A protein surface that sets nonpolar side chains beside polar and charged ones poses a chemical problem: a binder has to fit its shape while making up for the water it strips from each polar group. The target here is cystatin-B from Triplophysa, and the site spans a helix, neighbouring strands and nearby loops. The binder is a nanobody of 125 residues. Every structure and every effect on binding described here is computed by a predictive model, not measured.

The target sequence is: MSRPVGGYGEEIDLHSEIQGICEKVKPNVEKKADQKFHTFIPLSFIQQIVAGTNYIIKVYVGHAGADECIHVKVFQALSGNGGKLAVHGHQYPKTKADIITTF

The starting nanobody is: QVQLQESGGGLVQAGGSLRLSCAASGGTFSDYTMGWFRQAPGKEREFVAASNELIDRTYYADSVRGRFTISRDNAKNTVYLEMNSLKPEDTAVYYCAAQSVHKSRLFEADGYDFWGQGTQVTVSS

A model of the two together, with the target as the first chain:
């Protein structure tokens, strides 16, 4: 099947479910980006419903007030598959003003 | 170590408005995410609103979005909760809380390190 089940929606402000996802994936994001982030605060995200959910999450990572973000792509499997999370990619560095693009 | 003192609670009729204040002393106010939580009898303390100035963001529980507004006055080291269109289910002790602006656990009470004593809000029908 070459078409996604729905497209990515509009950018959504942070809520608790996304906070939890970011907490769980932070170590893997740091490994893949070869970075240690003292600050790792999700700001917003877009999502695409597939067999599971793809998220692209804008995460604030600035130190000393710097305008610095990372965009993180995370796949969450359906609950029937344990809801497992996989980091599929990232874009870094970004700013708070950079819009979330698909990748 | 920051110390927090709430004020402004009281009895109000349904549909009414109330503004809570939380004065912070000790520590550097701008280093903290300031939050409001509430606890009704027999229930766990639940998130209401938070403000993190490092990222210039405010957050609200779904149950209060559009009715409550959090704001800060850094000159007075005070955070406010403006509560409009109050409902009987808003009846609770409201707590002011603080944690480092660098922490990401914004919506859970166990993410906050400093707490006020609480102020009672009672909404009559």
């Amino acid at each position: 099947m070459s078409r996604p089940v729905g497209g990515y929606g509009e950018e959504i402000d942070l809520h608790s479910e996304i906070q939890g996802i970011c907490e769980k994936v932070k170590p893997n994001v740091e490994k893949k980006a070869d970075q240690k982030f003292h600050t790792f605060i999700p700001l917003s995200f877009i999502q695409q419903i597939v067999a599971g959910t793809n998220y692209i999450i804008k995460v604030y990572v600035g130190h000393a007030g710097a305008d610095e973000c990372i965009h993180v792509k995370v796949f969450q499997a359906l609950s029937g598959n344990g809801g497992k999370l996989a980091v599929h990619g990232h874009q870094y560095p970004k700013t708070k003003a950079d819009i979330i693009t698909t990748f | 170590q920051v110390q927090l003192q709430e004020s402004g609670g009281g009895l109000v009729q349904a549909g009414g408005s109330l503004r809570l204040s939380c004065a912070a002393s000790g520590g550097t106010f701008s280093d903290y995410t300031m939050g409001w939580f509430r606890q009704a009898p027999g229930k766990e303390r639940e998130f209401v609103a938070a403000s993190n100035e490092l990222i210039d963001r405010t957050y609200y529980a779904d149950s209060v979005r559009g009715r409550f507004t959090i704001s800060r006055d850094n000159a007075k080291n005070t955070v406010y909760l403006e509560m409009n269109s109050l409902k009987p289910e808003d009846t609770a002790v409201y707590y002011c809380a603080a944690q480092s602006v660098h922490k990401s656990r914004l919506f859970e009470a166990d993410g906050y390190d400093f707490w006020g004593q609480g102020t009672q809000v009672t909404v009559s029908s």

Residues are numbered sequentially along each chain, not by an antibody convention. The nanobody meets the target through two loops: CDR2, which includes positions 52 to 59, and CDR3, which includes positions 102 to 108. Each variant is made from the best design so far, the incumbent, and compared with it.

The first mutation is R57Y in CDR2, where the binder's Arg57 rests against the target's Leu43. So, the R57Y variant versus the incumbent: they are predicted to bind about equally, and Arg57 stays. Tyrosine keeps the Leu43 contact, while other contacts shift. The binder gains hydrogen bonds to target Lys96 and the Pro42 backbone, and a salt bridge to Asp13, but loses some packing on Tyr60, Ile41 and His38. These gains and losses may roughly cancel.

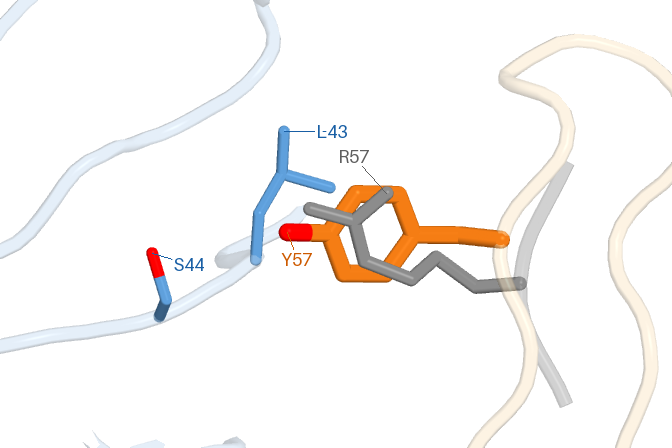
R57Y is shown with the old side chain in gray, the new one in orange, and target Leu43 and Ser44 in blue. Dashes in these pictures mark polar contacts in a single prediction; the discussion ignores those that don't recur across predictions.

R105S alters CDR3, where the binder's Arg105 lies against Glu23 of the target helix and forms a salt bridge with it. Against the incumbent, the prediction is weaker binding, so the mutation is dropped. The variant cannot be placed reliably on the target, which leaves its contacts unknown. Serine has neither arginine's reach nor its charge, making loss of the salt bridge a reasonable guess.

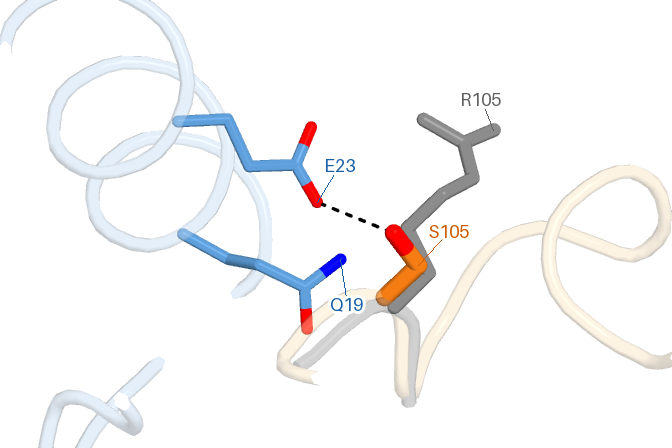
R105S is shown beside target Gln19 and Glu23.

Y59F and R105W come together, changing the binder's Tyr59, which touches target Leu14, and Arg105, the partner of target Glu23. Consider this pair, which is predicted to worsen binding and is not kept. No trustworthy arrangement of the complex emerges. Tryptophan offers bulk without a positive charge, which may be the trouble, but its effect cannot be separated from that of removing the tyrosine hydroxyl.

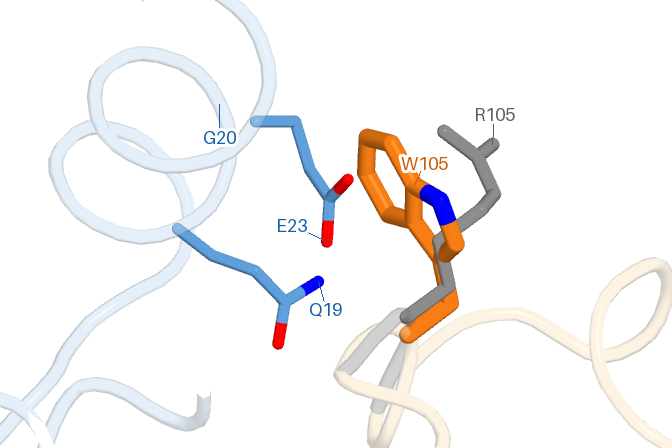
R105W is shown with target Gln19, Gly20 and Glu23.

Y59W enlarges the binder ring that sits against target Leu14. So, the Y59W variant versus the incumbent: predicted binding is about the same, and Tyr59 remains. The tryptophan only grazes Leu14, and binder Ile55 loses contact with target Leu43. In CDR3, His102 gains packing on target Thr39 and Ser104 a hydrogen bond to the target's Phe40 backbone, while Glu108 comes close to the like charge of target Glu23. The larger ring seems to reshuffle the interface without net benefit.

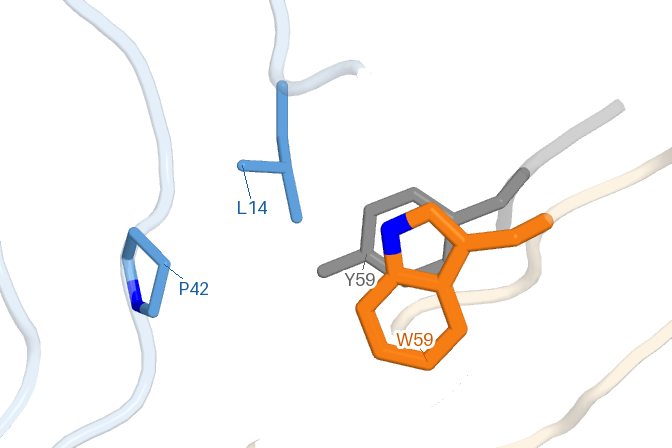
Y59W appears next to target Leu14 and Pro42.

R105D reverses the charge of the binder arginine that pairs with target Glu23. Set against the incumbent, its computed binding is far worse, and it is discarded. The model finds no dependable placement for it. A carboxylate here would probably turn attraction to Glu23 into repulsion, which would explain a heavier penalty than the one for neutral serine.

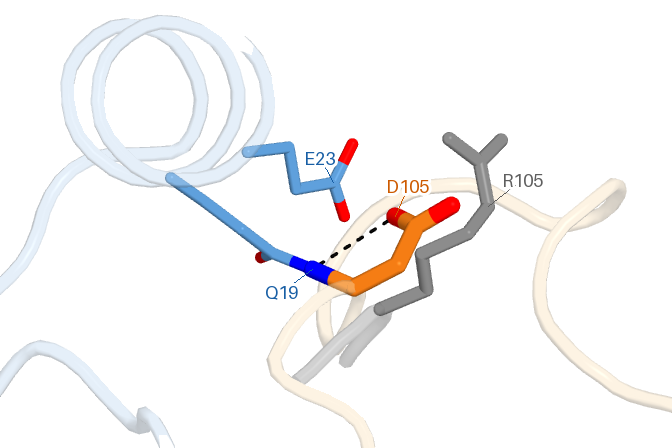
R105D is drawn with target Gln19 and Glu23.

N52D changes the binder's Asn52, a CDR2 residue that only brushes target Ile41. Consider this small substitution, which is predicted to weaken binding greatly, so Asn52 stays. The bound position is too uncertain to read, and the original contact does little to explain so large a loss. A charge may be costly beside nonpolar Ile41, or the amide may help hold the loop in shape.

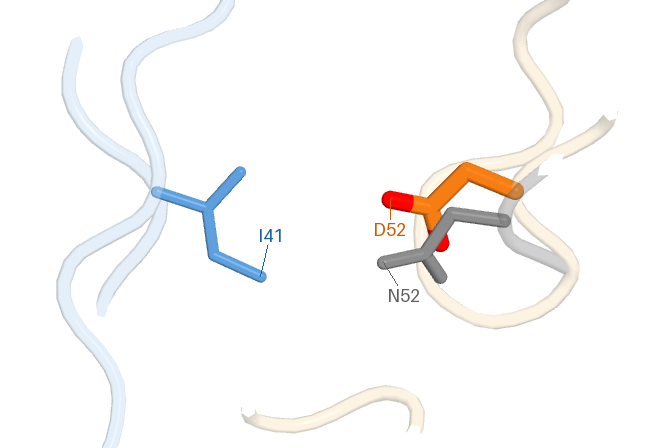
N52D is shown near target Ile41.

I55V removes a single carbon from the binder's Ile55, which nestles among Ile41, Leu43 and Tyr60 on the target's strands. So, the I55V variant versus the incumbent: the variant is predicted to bind tighter, and it becomes the new incumbent. Valine touches the same residues, so the contacts alone do not explain the gain. It may fit the available space more comfortably while remaining branched and nonpolar.

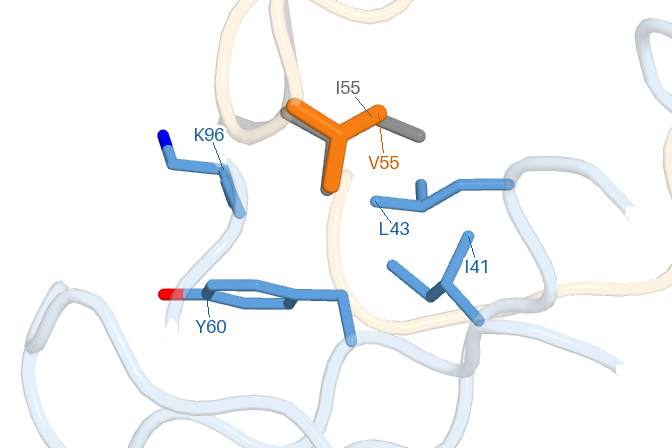
I55V is shown among target Ile41, Leu43, Tyr60 and Lys96.

With Val55 in place, R105T replaces the binder arginine, which still forms its salt bridge to target Glu23. The predicted result relative to the incumbent is much weaker binding, and arginine is retained. Threonine scarcely reaches target Gln19 and Glu23, and the binder's neighbouring Ser104 loses its packing on target Ile41. A short, neutral side chain apparently gives up the charge pair and loosens the adjacent part of the loop as well.

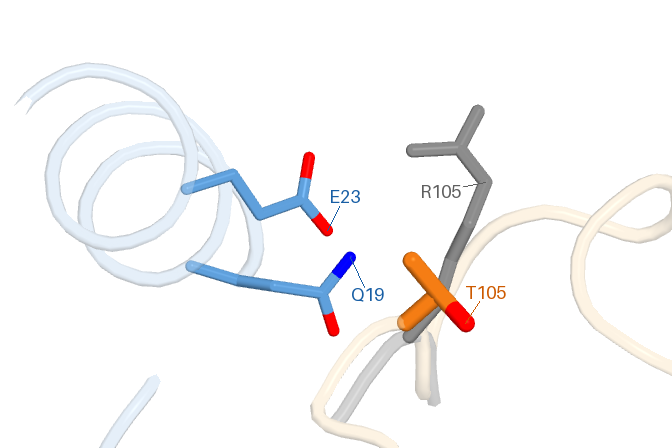
R105T appears beside target Gln19 and Glu23.

L54D and R105E put an acid in each loop, replacing binder Leu54, which leans on target Tyr60, and Arg105, which pairs with target Glu23. Consider this combination, which is expected to worsen binding severely and is set aside. Its geometry on the target is unresolved. Either mutation could be responsible, since aspartate is a poor partner for an aromatic face and glutamate would be likely to repel Glu23.

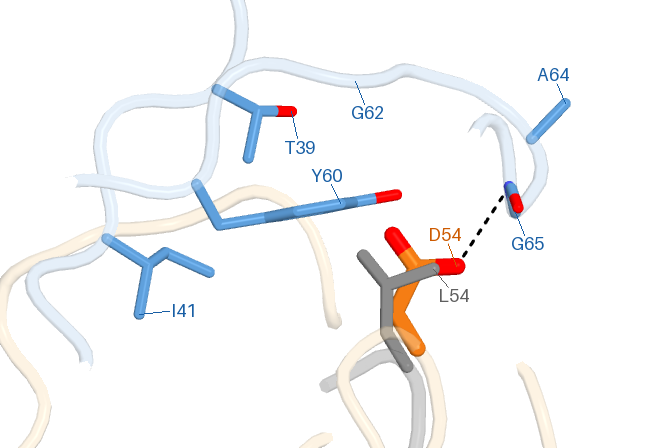
L54D is shown with nearby target residues, including Thr39, Ile41, Tyr60 and Gly65.

S104Q and R105T change adjacent CDR3 residues: Ser104, in contact with target Ile41, and Arg105, bridged to target Glu23. So, this double variant versus the incumbent: it is predicted to bind far more weakly, and neither mutation is carried forward. There is no reliable complex to inspect. R105T already does great harm alone, so we can conclude only that glutamine at 104 fails to rescue it.

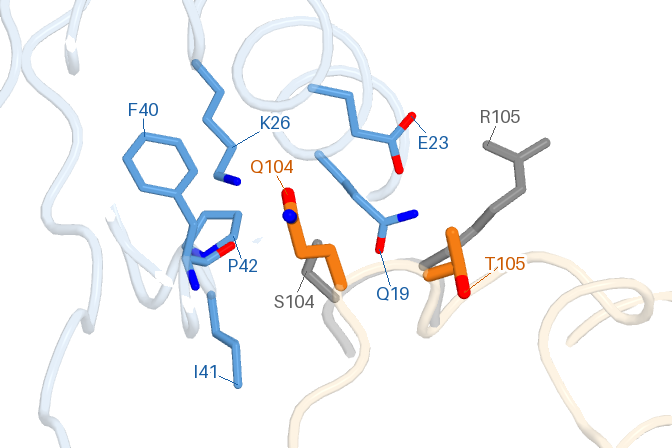
S104Q and R105T are drawn with target Gln19, Glu23, Lys26, Phe40, Ile41 and Pro42.

L54Y places an aromatic ring where the binder's Leu54 meets target Tyr60. Compared with the incumbent, modelled binding is far worse, and leucine stays. Yet the tyrosine still touches Tyr60, reaches target Gly65 and hydrogen-bonds to its backbone, while binder Arg57 gains a hydrogen bond to the backbone of target Leu43. The visible cost is that binder Val55 no longer touches target Ile41. Perhaps the larger ring displaces CDR2 from a close nonpolar fit that is worth more than the added bonds.

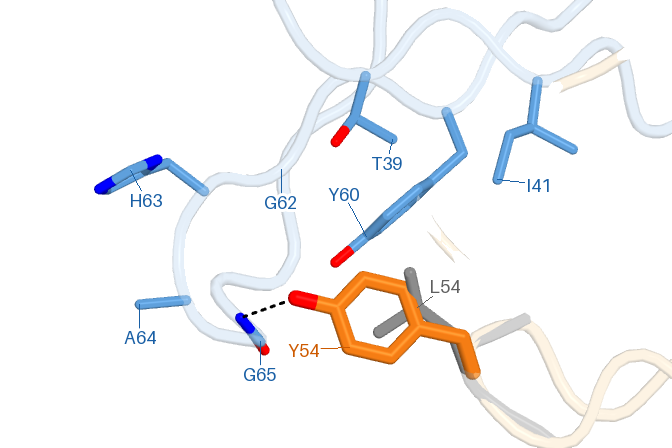
L54Y is shown with target Thr39, Ile41, Tyr60 and the stretch from Gly62 to Gly65.

Y59H and L106F arrive together. In the binder, Tyr59 rests on target Leu14, and Leu106 makes a hydrogen bond through its own backbone to target Gln19. Consider this pair, which is predicted to improve binding and joins Val55 in the new incumbent. His59 keeps the Leu14 contact. Phe106 keeps the backbone bond and now lies against target Leu14 and Ile41, while binder Ser104 gains a hydrogen bond to the target's Phe40 backbone. A phenyl ring spanning nonpolar side chains is an appealing explanation, but neither mutation is tested alone, so the credit belongs to the pair.

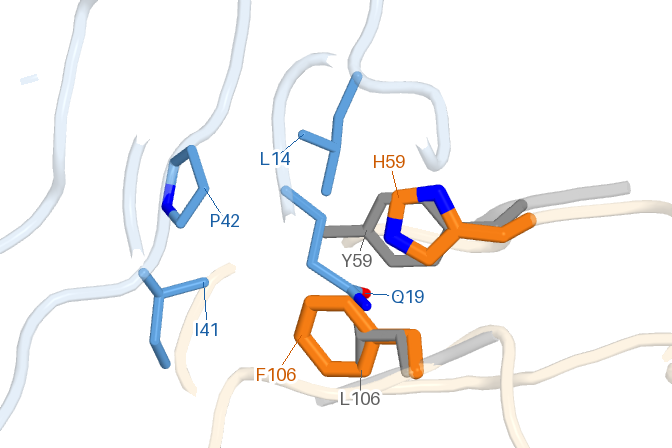
L106F and Y59H are shown with target Leu14, Gln19, Ile41 and Pro42.

S104A removes the hydroxyl from binder Ser104, which now both touches target Ile41 and hydrogen-bonds to the Phe40 backbone. So, the S104A variant versus the incumbent: tighter binding is predicted, and Ala104 is carried forward. Alanine keeps the Ile41 contact and gives up the hydrogen bond. A hydroxyl must shed water to enter an interface, and this bond may not repay that cost, whereas a methyl group sits easily against isoleucine.

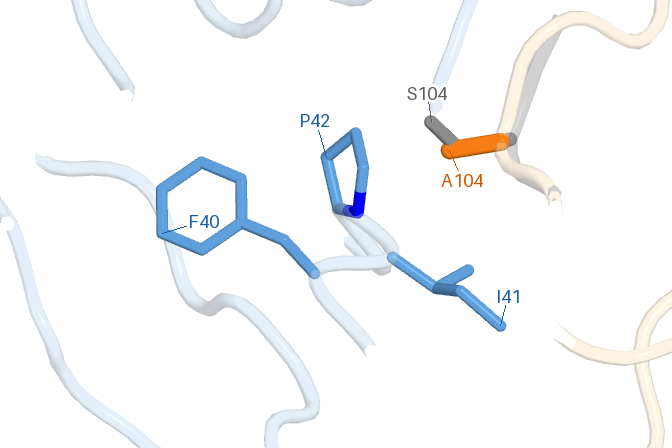
S104A appears beside target Phe40, Ile41 and Pro42.

V55A further shortens the binder side chain that contacts target Ile41, Leu43 and Tyr60. With the incumbent as reference, the prediction is far weaker binding, so valine remains. The model cannot settle on how this variant sits. Alanine is probably too small to span the patch, and together with the isoleucine result this suggests a narrow optimum in size.

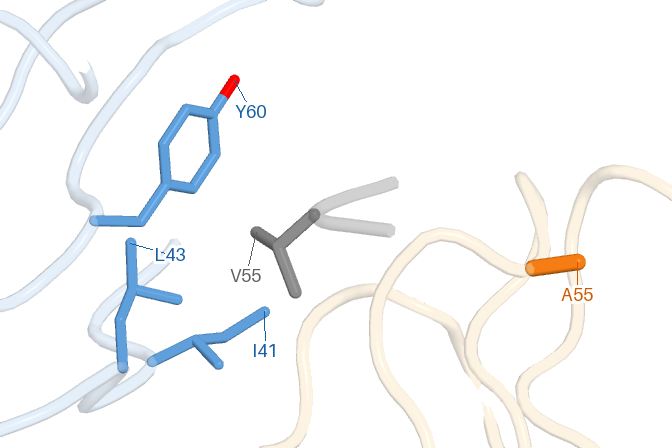
V55A, laid onto the earlier design's pose, is shown with target Ile41, Leu43 and Tyr60.

L54N swaps binder Leu54, still against target Tyr60, for a polar residue of similar size. Consider this exchange, which is computed to weaken binding greatly and is rejected. Asparagine loses the Tyr60 contact and makes only glancing contact with target Lys96. Read alongside L54Y, this suggests that the position needs both leucine's nonpolar character and its moderate bulk.

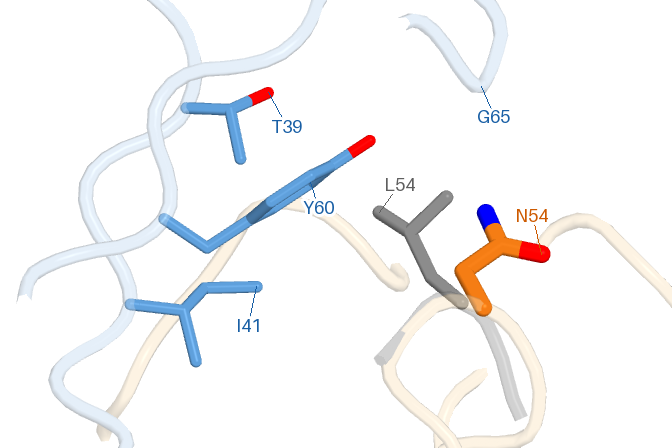
L54N is drawn with target Thr39, Ile41, Tyr60 and Gly65.

R105I and F107Y alter the binder's Arg105, paired with target Glu23, and Phe107, which lies across target Leu14, His15, Ser16 and Gln19. So, this variant versus the incumbent: it is predicted to bind much more weakly, and the incumbent stands. Ile105 touches Gln19 and Glu23 but cannot form a salt bridge. Tyr107 keeps the ring's contacts and adds a hydrogen bond to the Leu14 backbone. The lost charge is the likelier cause, given the other variants at 105, although a cost from the new hydroxyl cannot be excluded.

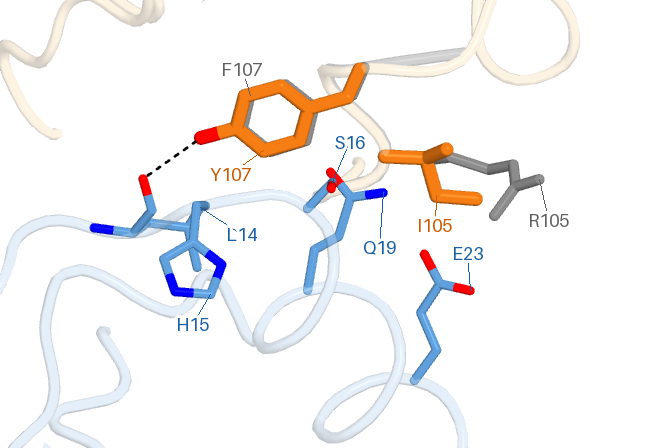
F107Y and R105I are shown with target Leu14, His15, Ser16, Gln19 and Glu23.

The best design overall carries I55V, Y59H, S104A and L106F. It is predicted to bind far better than the starting nanobody, and its interface is modelled with confidence.

Its sequence is: QVQLQESGGGLVQAGGSLRLSCAASGGTFSDYTMGWFRQAPGKEREFVAASNELVDRTHYADSVRGRFTISRDNAKNTVYLEMNSLKPEDTAVYYCAAQSVHKARFFEADGYDFWGQGTQVTVSS

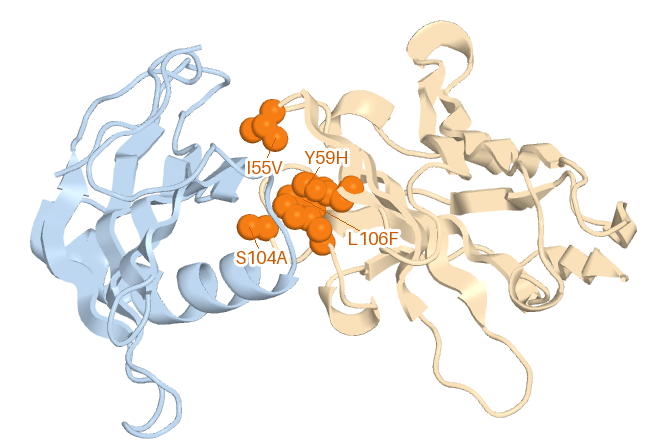
The whole final complex is shown with the target in pale blue, the binder in pale orange, and the side chains that differ from the start as orange spheres.

For this target, the predictions favor closely fitted nonpolar side chains beside a well-placed positive charge. In the binder's CDR2, that means leucine at 54 against target Tyr60, and valine at 55 among target Ile41, Leu43 and Tyr60. Binder positions 57 and 59 look more tolerant, with arginine or tyrosine serving at 57 and several kinds of ring at 59.

In CDR3, they favor a small nonpolar residue at 104 against target Ile41, and arginine at 105 to reach target Glu23. Phenylalanine at 106, supported only in company with His59, covers target Leu14 and Ile41. The binder's Phe107 lies along the start of the target helix, His102 meets target His38 and Thr39, and Glu108 hydrogen-bonds to target Gln19, though no variant isolates what these residues contribute.

The predictions disfavor a neutral or acidic residue at binder position 105, aspartate at 52, a polar or bulkier residue at 54, and trimming 55 down to alanine. They also give no reason to pursue extra hydrogen bonds at the expense of the nonpolar fit or the salt bridge.